The target is the bacterial Immunity protein 51.

Target sequence: MDYKNINKRIAPFTLLVFDEDPQKVRGSLIYYPDGEYRQEVFDTREDEGVEGNGYDWASLALVFLEEKMPELSDAIDFDPEGSMFCAYSSNVDALARFALGLKEFCDDIDTMKDLFSRAELD

Starting nanobody, numbered sequentially along the chain: EVQLVESGGGLVQAGGSLRLSCAASGFSFRLYGMGWYRQAPGKQRVVVASIRPLGSTNYSNSVKGRFTISRDNAKNTVYLQMNSLKPEDTAVYYCAKLSPFGLGLRVEDFDYWGQGTQVTVSS

The predicted pose of the binder on its target:
């Protein structure tokens, strides 16, 4: 899979692949929230303490995974920080498919708002 | 700080049931897999059951069909329902949090665990 081509298609997300040890290949999908990209989605739940941080993006990504790409649910793990959304997988092809799907999902703001309305929060 | 607090252990007769609970705090519980492992005196720690954030479960062969792991994200709690208990189930049971990339099949897949709760099954 051509990960450089994928990265052009999934901005603002970045796919990182760690393949220097062929027995321990893994990937990471990261994004540093800037308070602007799709912030209007998170603002729909601002009164619940949602800020649009890495944890909020992880909550959205989790409901997306469950409802739109459930076949990947055992391959994708989330491990965010307040400043960073992060998904991990040892199946890099699954992570790349997830990244492409997530990006396409984020291109439809109305669908994002609908899905985020069902996201579980901390 | 990640904290996991087990409860519900005790003494029970063979064939009986117990329900273990684990209250979790200090992390976004809903985003991480959880599990239970046990250690009998003089024995290695072994994974009993694990559950992923979206509900997929795994069980060791020794408990399959008798034990059920479940989670309640609203309460930040994971449970282990133990039915048809046998004397060989006697152990300290530990609640544990899966690390990223962990499949929940080996104890090394967990990065945090609680103090444990004793389960004793009398014959």
């Amino acid at each position: 899979m051509d990960y450089k081509n994928i990265n052009k298609r999934i901005a603002p997300f970045t796919l990182l692949v760690f393949d220097e040890d062929p027995q321990k290949v893994r990937g990471s999908l990261i994004y540093y929230p800037d308070g602007e990209y799709r912030q209007e989605v998170f603002d729909t739940r601002e009164d619940e303490g949602v800020e649009g941080n890495g944890y909020d993006w992880a909550s959205l990504a989790l409901v997306f995974l469950e409802e739109k790409m459930p076949e990947l649910s055992d391959a994708i793990d989330f491990d965010p920080e307040g400043s960073m959304f992060c998904a991990y997988s040892s199946n890099v092809d699954a992570l790349a498919r997830f990244a492409l799907g997530l990006k396409e999902f984020c291109d439809d703001i109305d669908t994002m708002k609908d899905l985020f309305s069902r996201a579980e929060l901390d | 700080e990640v904290q996991l607090v087990e409860s519900g252990g005790g003494l029970v007769q063979a064939g009986g049931s117990l329900r273990l609970s684990c209250a979790a705090s200090g992390f976004s519980f809903r985003l991480y897999g959880m599990g239970w492992y046990r250690q009998a005196p003089g024995k290695q720690r072994v994974v009993v059951a694990s559950i992923r954030p979206l509900g997929s479960t795994n069980y060791s062969n020794s408990v399959k069909g008798r034990f059920t792991i479940s989670r309640d994200n609203a309460k930040n709690t994971v449970y282990l329902q133990m039915n048809s208990l046998k004397p060989e189930d006697t152990a300290v049971y530990y609640c544990a949090k899966l690390s990223p990339f962990g499949l929940g099949l080996r104890v090394e897949d967990f990065d945090y665990w609680g103090q444990g709760t004793q389960v004793t099954v009398s014959s």

Every structure and outcome here is a computed prediction, not a laboratory measurement.

## Step 1

Would the binder swaps P53T, N58T and F101G be expected to raise or lower binding? Neither, most likely, so the starting design remains the parent, the best design so far. Binder position 53 still grazes target L62, and 58 has no lasting contact. In CDR3, glycine gives up F101's packing against target R26, Y88, S89 and S90 but keeps its backbone hydrogen bond to D77, suggesting that the ring is dispensable.

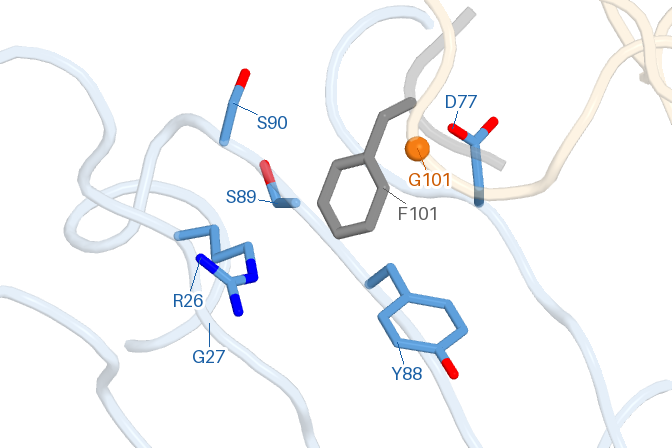
F101G near target R26, D77 and Y88, with the old side chain gray, the new one orange and target residues blue. Here and below, any dashes link polar atoms that lie close in one sampled model; only those that persist from model to model count as bonds in the text.

## Step 2

How do L54W and F101K alter recognition of the target? Predicted recognition worsens sharply, and the parent stays. Binder L54 had nestled against target L62, L65 and E66, and F101 against R26 and Y88. The variant cannot be placed reliably, so crowding by tryptophan, or repulsion between lysine and target R26, is only a guess.

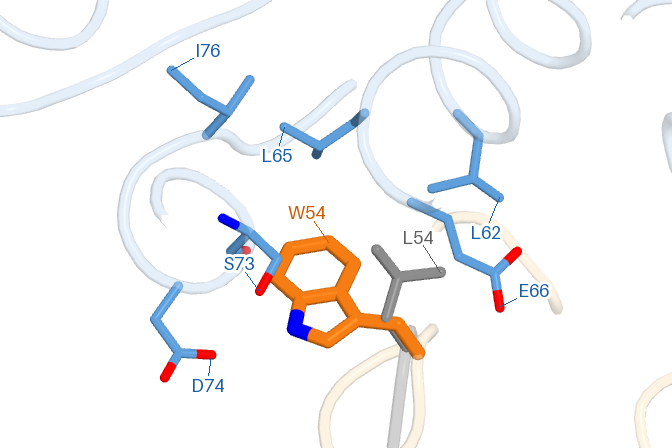
L54W laid onto the parent's pose, near target L62, L65 and E66.

## Step 3

Do F101G and G104Y damage binding? No, predicted binding improves, and this becomes the parent. Binder G101 only brushes target R26 and Y88, but Y104 lies against target D77 and hydrogen-bonds to it, where glycine had no stable contact. Binder L103 also reaches target S90. The tyrosine plausibly helps, although neither swap is tested alone.

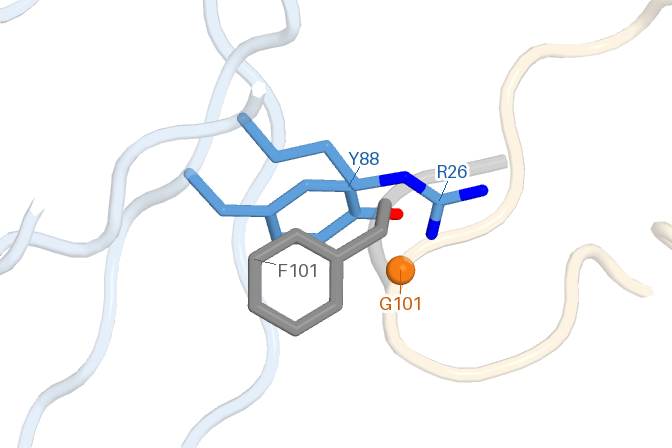
F101G near target R26 and Y88, with the old binder laid onto the new pose.

## Step 4

Should Y32W, R52K and Y104F strengthen or weaken binding? They are predicted to weaken it greatly and are dropped. In the parent, Y32 rests on target D79, R52 bonds to the D74 backbone and forms a salt bridge with D77, and Y104 hydrogen-bonds to D77. No trustworthy pose emerges, but even these conservative swaps change the chemistry: tryptophan is bulkier, lysine offers fewer hydrogen bonds, and phenylalanine lacks the hydroxyl.

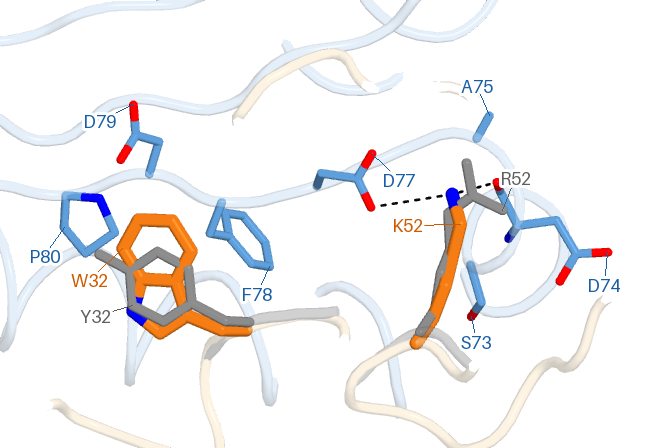
R52K and Y32W near target D74, D77 and D79.

## Step 5

What do Y32V, G102Y and L103T do to recognition? Modelled recognition becomes much worse, so the parent stands. Binder V32 loses tyrosine's contact with target D79 and merely skims F78. Binder Y102 adds only glancing contacts, while T103 still meets target S90. Valine may be too short, though the swaps cannot be separated.

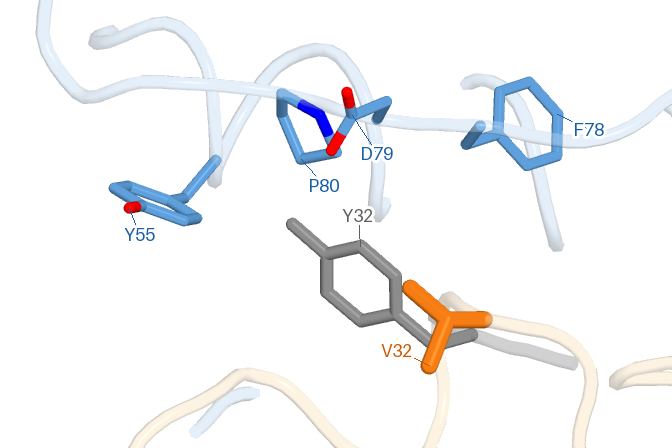
Y32V near target F78, D79 and P80.

## Step 6

Is binding harmed by S28R, P100A and L103I? No, it is predicted to improve, and all three carry forward. Binder R28 stays against target Y55 and trades serine's hydrogen bond to D122 for a salt bridge with D56 and hydrogen bonds to S59 and the L121 backbone. A long, positive side chain seems suited to this acidic patch.

Binder A100 makes a backbone hydrogen bond to target D79, perhaps using the amide hydrogen that proline lacks. I103 spreads beyond target S90 to R26, Y88 and S89, while binder Y104 leaves target D77. Any of the swaps could drive the gain.

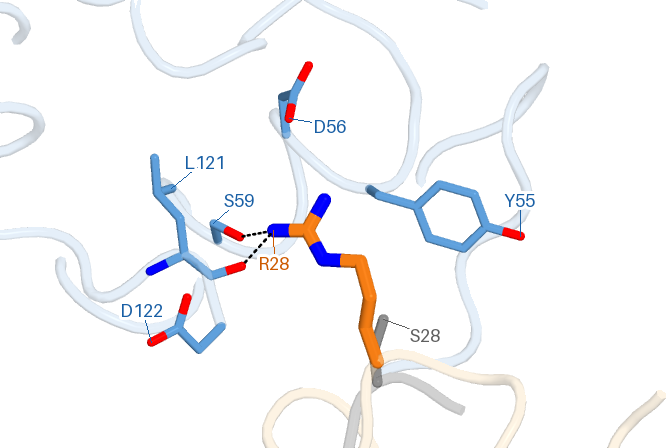
S28R near target Y55, D56, S59 and L121.

## Step 7

Would Y32I and A100L raise or lower binding? Lower it steeply, by prediction, so neither is kept. Binder I32 loses tyrosine's packing against target D79 and P80 and its hydrogen bond to the P80 backbone. L100 loses alanine's bond to target D79 and its contact with Y88. Both swaps appear to loosen the hold on the same loop.

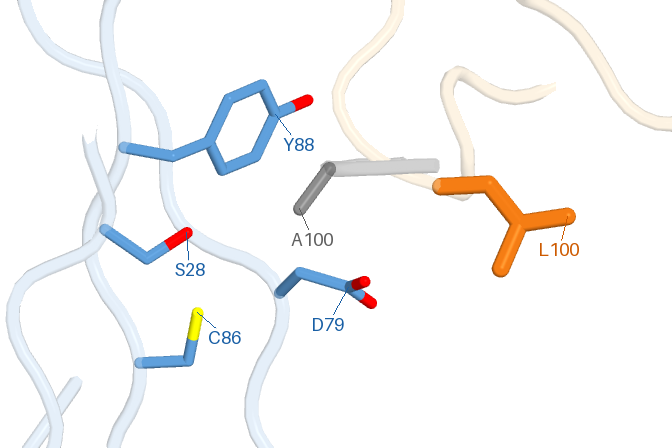
A100L near target D79, C86 and Y88.

## Step 8

How does recognition respond to S56G and R106G? It is essentially unchanged in the prediction, and the parent stays. Binder G56 retains little of serine's contact with target D74, and G106 removes a positive charge from beside target K24. Either both matter little or their effects cancel.

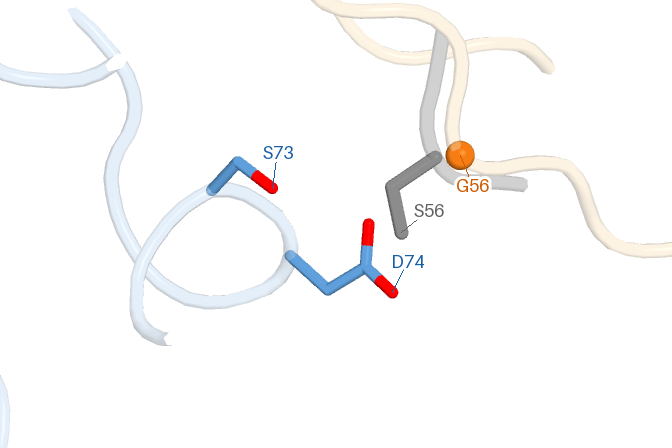
S56G near target S73 and D74.

## Step 9

Do R28L and Y32K hurt binding? Yes, predicted binding suffers badly, and both are discarded. Binder L28 still touches target Y55 but cannot make arginine's salt bridge or side-chain hydrogen bonds. K32 gains a salt bridge with target D79 while losing tyrosine's grip on P80. The new charge pair apparently cannot cover the combined losses.

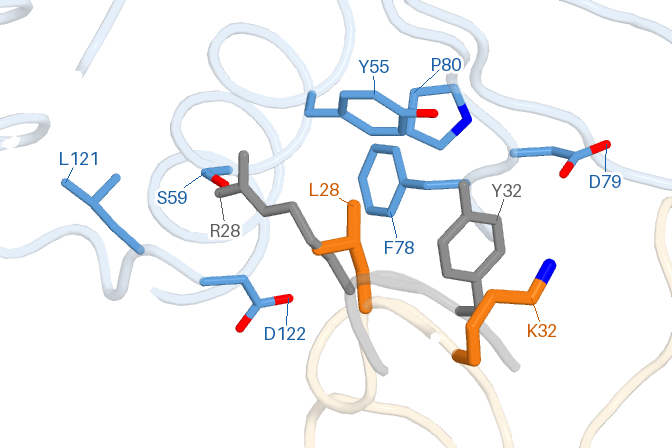
R28L and Y32K near target Y55, S59, D79 and P80.

## Step 10

Are Y104L and R106D likely to raise or lower binding? Neither: computed binding is about level, and the parent remains. Binder Y104's contacts with target K24, V25 and S90 vanish, and I103 slips off target R26, Y88 and S89. Binder D106 removes the like charge near target K24 without pairing with it. These CDR3 contacts may be expendable, or reduced repulsion may offset their loss.

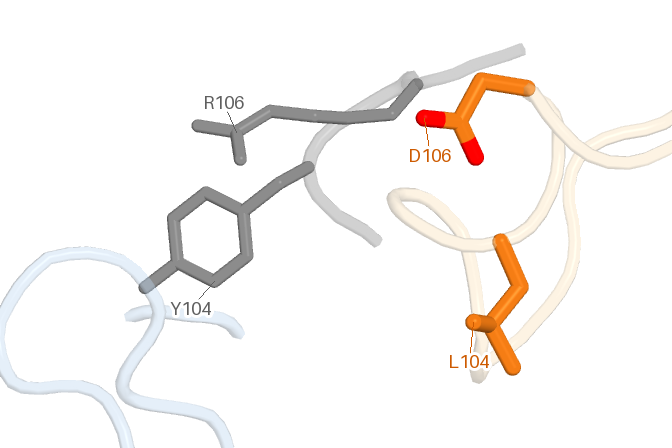
Y104L and R106D, with the old binder laid onto the new pose and no target residue close enough to draw.

## Step 11

How do R52S and Y104D affect recognition? Predicted recognition deteriorates severely, leaving the parent in place. With no dependable pose, the explanation is tentative. Serine cannot reproduce binder R52's salt bridge to target D77, and D104 adds negative charge to a binder facing an acidic surface. Position 104 tolerates leucine in step 10, which casts suspicion on R52S without clearing aspartate.

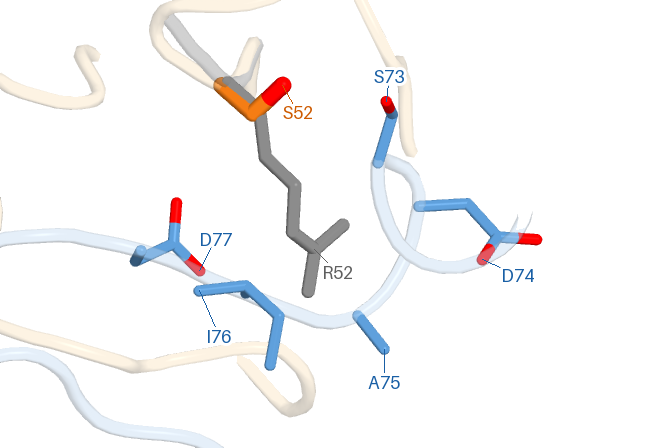
R52S laid onto the parent's pose, near target D74, A75 and D77.

## Step 12

Do Y32E, R52W and Y104P damage binding? They do, heavily, in the prediction, and none is retained. The complex is too uncertain to reveal new contacts. Binder E32 might repel target D79, W52 cannot form a salt bridge with target D77, and proline might distort CDR3.

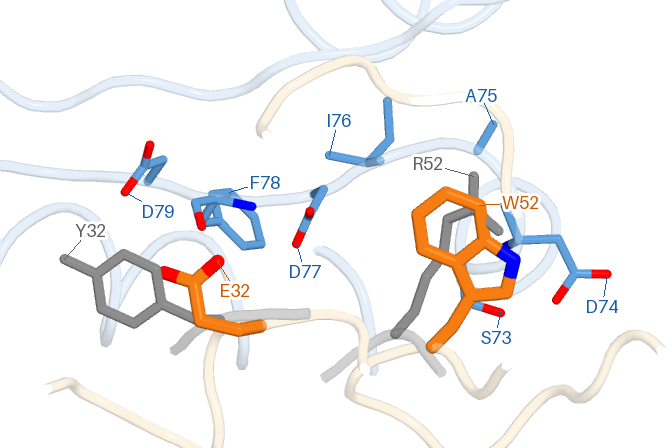
R52W and Y32E near target D74, D77 and D79.

## Step 13

Would G33R, L54F and I103N move binding up or down? Far down, as modelled, so the parent holds. Binder R33 gains a salt bridge with target D77, but the pose shifts and binder R52 no longer lies snugly against A75 and D77. F54 exchanges target L65 and S73 for V63, and N103 loses all of isoleucine's contacts. As in step 2, an aromatic at binder position 54 may fit poorly, though it is never tried alone.

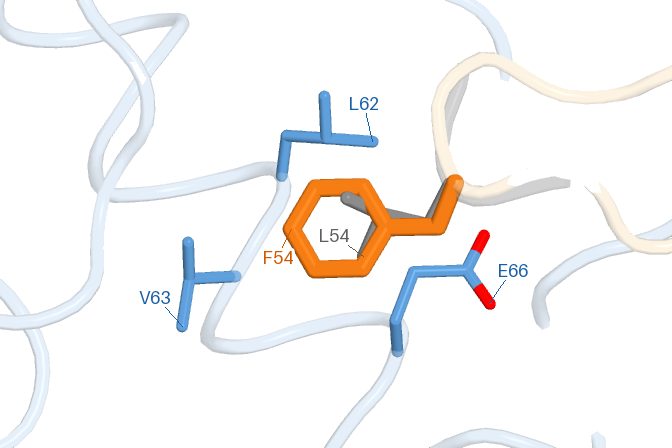
L54F near target L62, V63 and E66, with the old binder laid onto the new pose.

## Step 14

How do P53N, K97N and I103H change recognition? It is predicted to worsen greatly, and the parent is kept. Binder N53 still meets target L62, while N97 loses a faint contact with D79. H103 abandons the target patch around Y88, and binder Y104 releases target V25. Similar CDR3 losses are tolerated in step 10, so the contacts do not fully explain this drop.

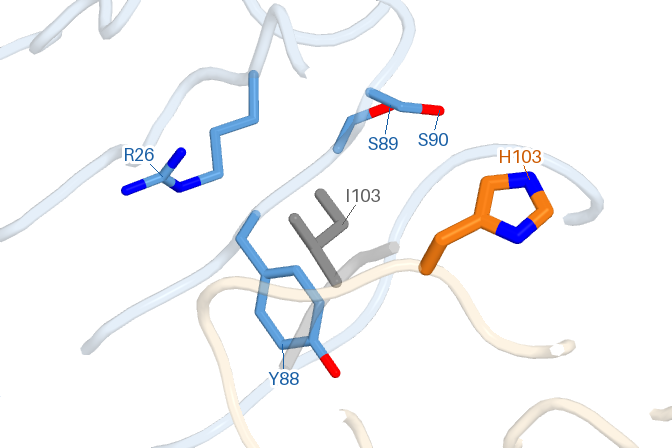
I103H near target R26, Y88, S89 and S90.

## Step 15

Do P53V and R106E impair binding? No, predicted binding improves, giving a new parent. Binder V53 keeps proline's contact with target L62, adds F78 and forms a backbone hydrogen bond to D77. E106 replaces the like charge beside target K24 with a salt bridge. Variants with glycine or aspartate at 106 bring no gain, so glutamate's longer reach may matter, or valine may supply the benefit.

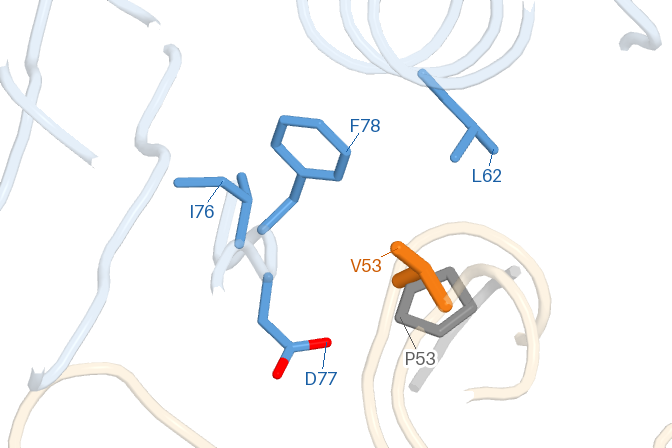
P53V near target L62, D77 and F78.

## What this target wants

The best design comes from step 15. It carries S28R, P53V, P100A, F101G, L103I, G104Y and R106E, and is predicted to bind far better than the start, with a confidently modelled interface.

Final sequence: EVQLVESGGGLVQAGGSLRLSCAASGFRFRLYGMGWYRQAPGKQRVVVASIRVLGSTNYSNSVKGRFTISRDNAKNTVYLQMNSLKPEDTAVYYCAKLSAGGIYLEVEDFDYWGQGTQVTVSS

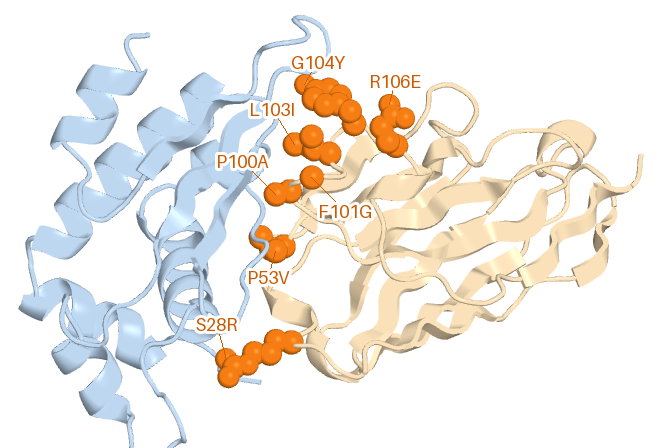
The final complex, with the target pale blue, the binder pale orange and side chains that differ from the start as orange spheres.

The predictions favor binder arginines facing the target's acids: R28 at D56, R30 at E120 and D122, and R52 at D77. They also favor binder Y32 against target D79 and P80, and medium aliphatic side chains on the neighbouring patches: L31 at target Y55, V53 and L54 around L62, and I103 at Y88. Alanine at binder position 100 allows a backbone bond to target D79, and glutamate at 106 complements target K24. Binder positions 56 and 104 appear more forgiving, and 101 needs no ring.

The predictions argue against replacing binder Y32 or R52, putting an aromatic at 54, or making 103 polar. Every variant that does so fares far worse, although each carries other swaps too, so the blame on any single position remains an inference.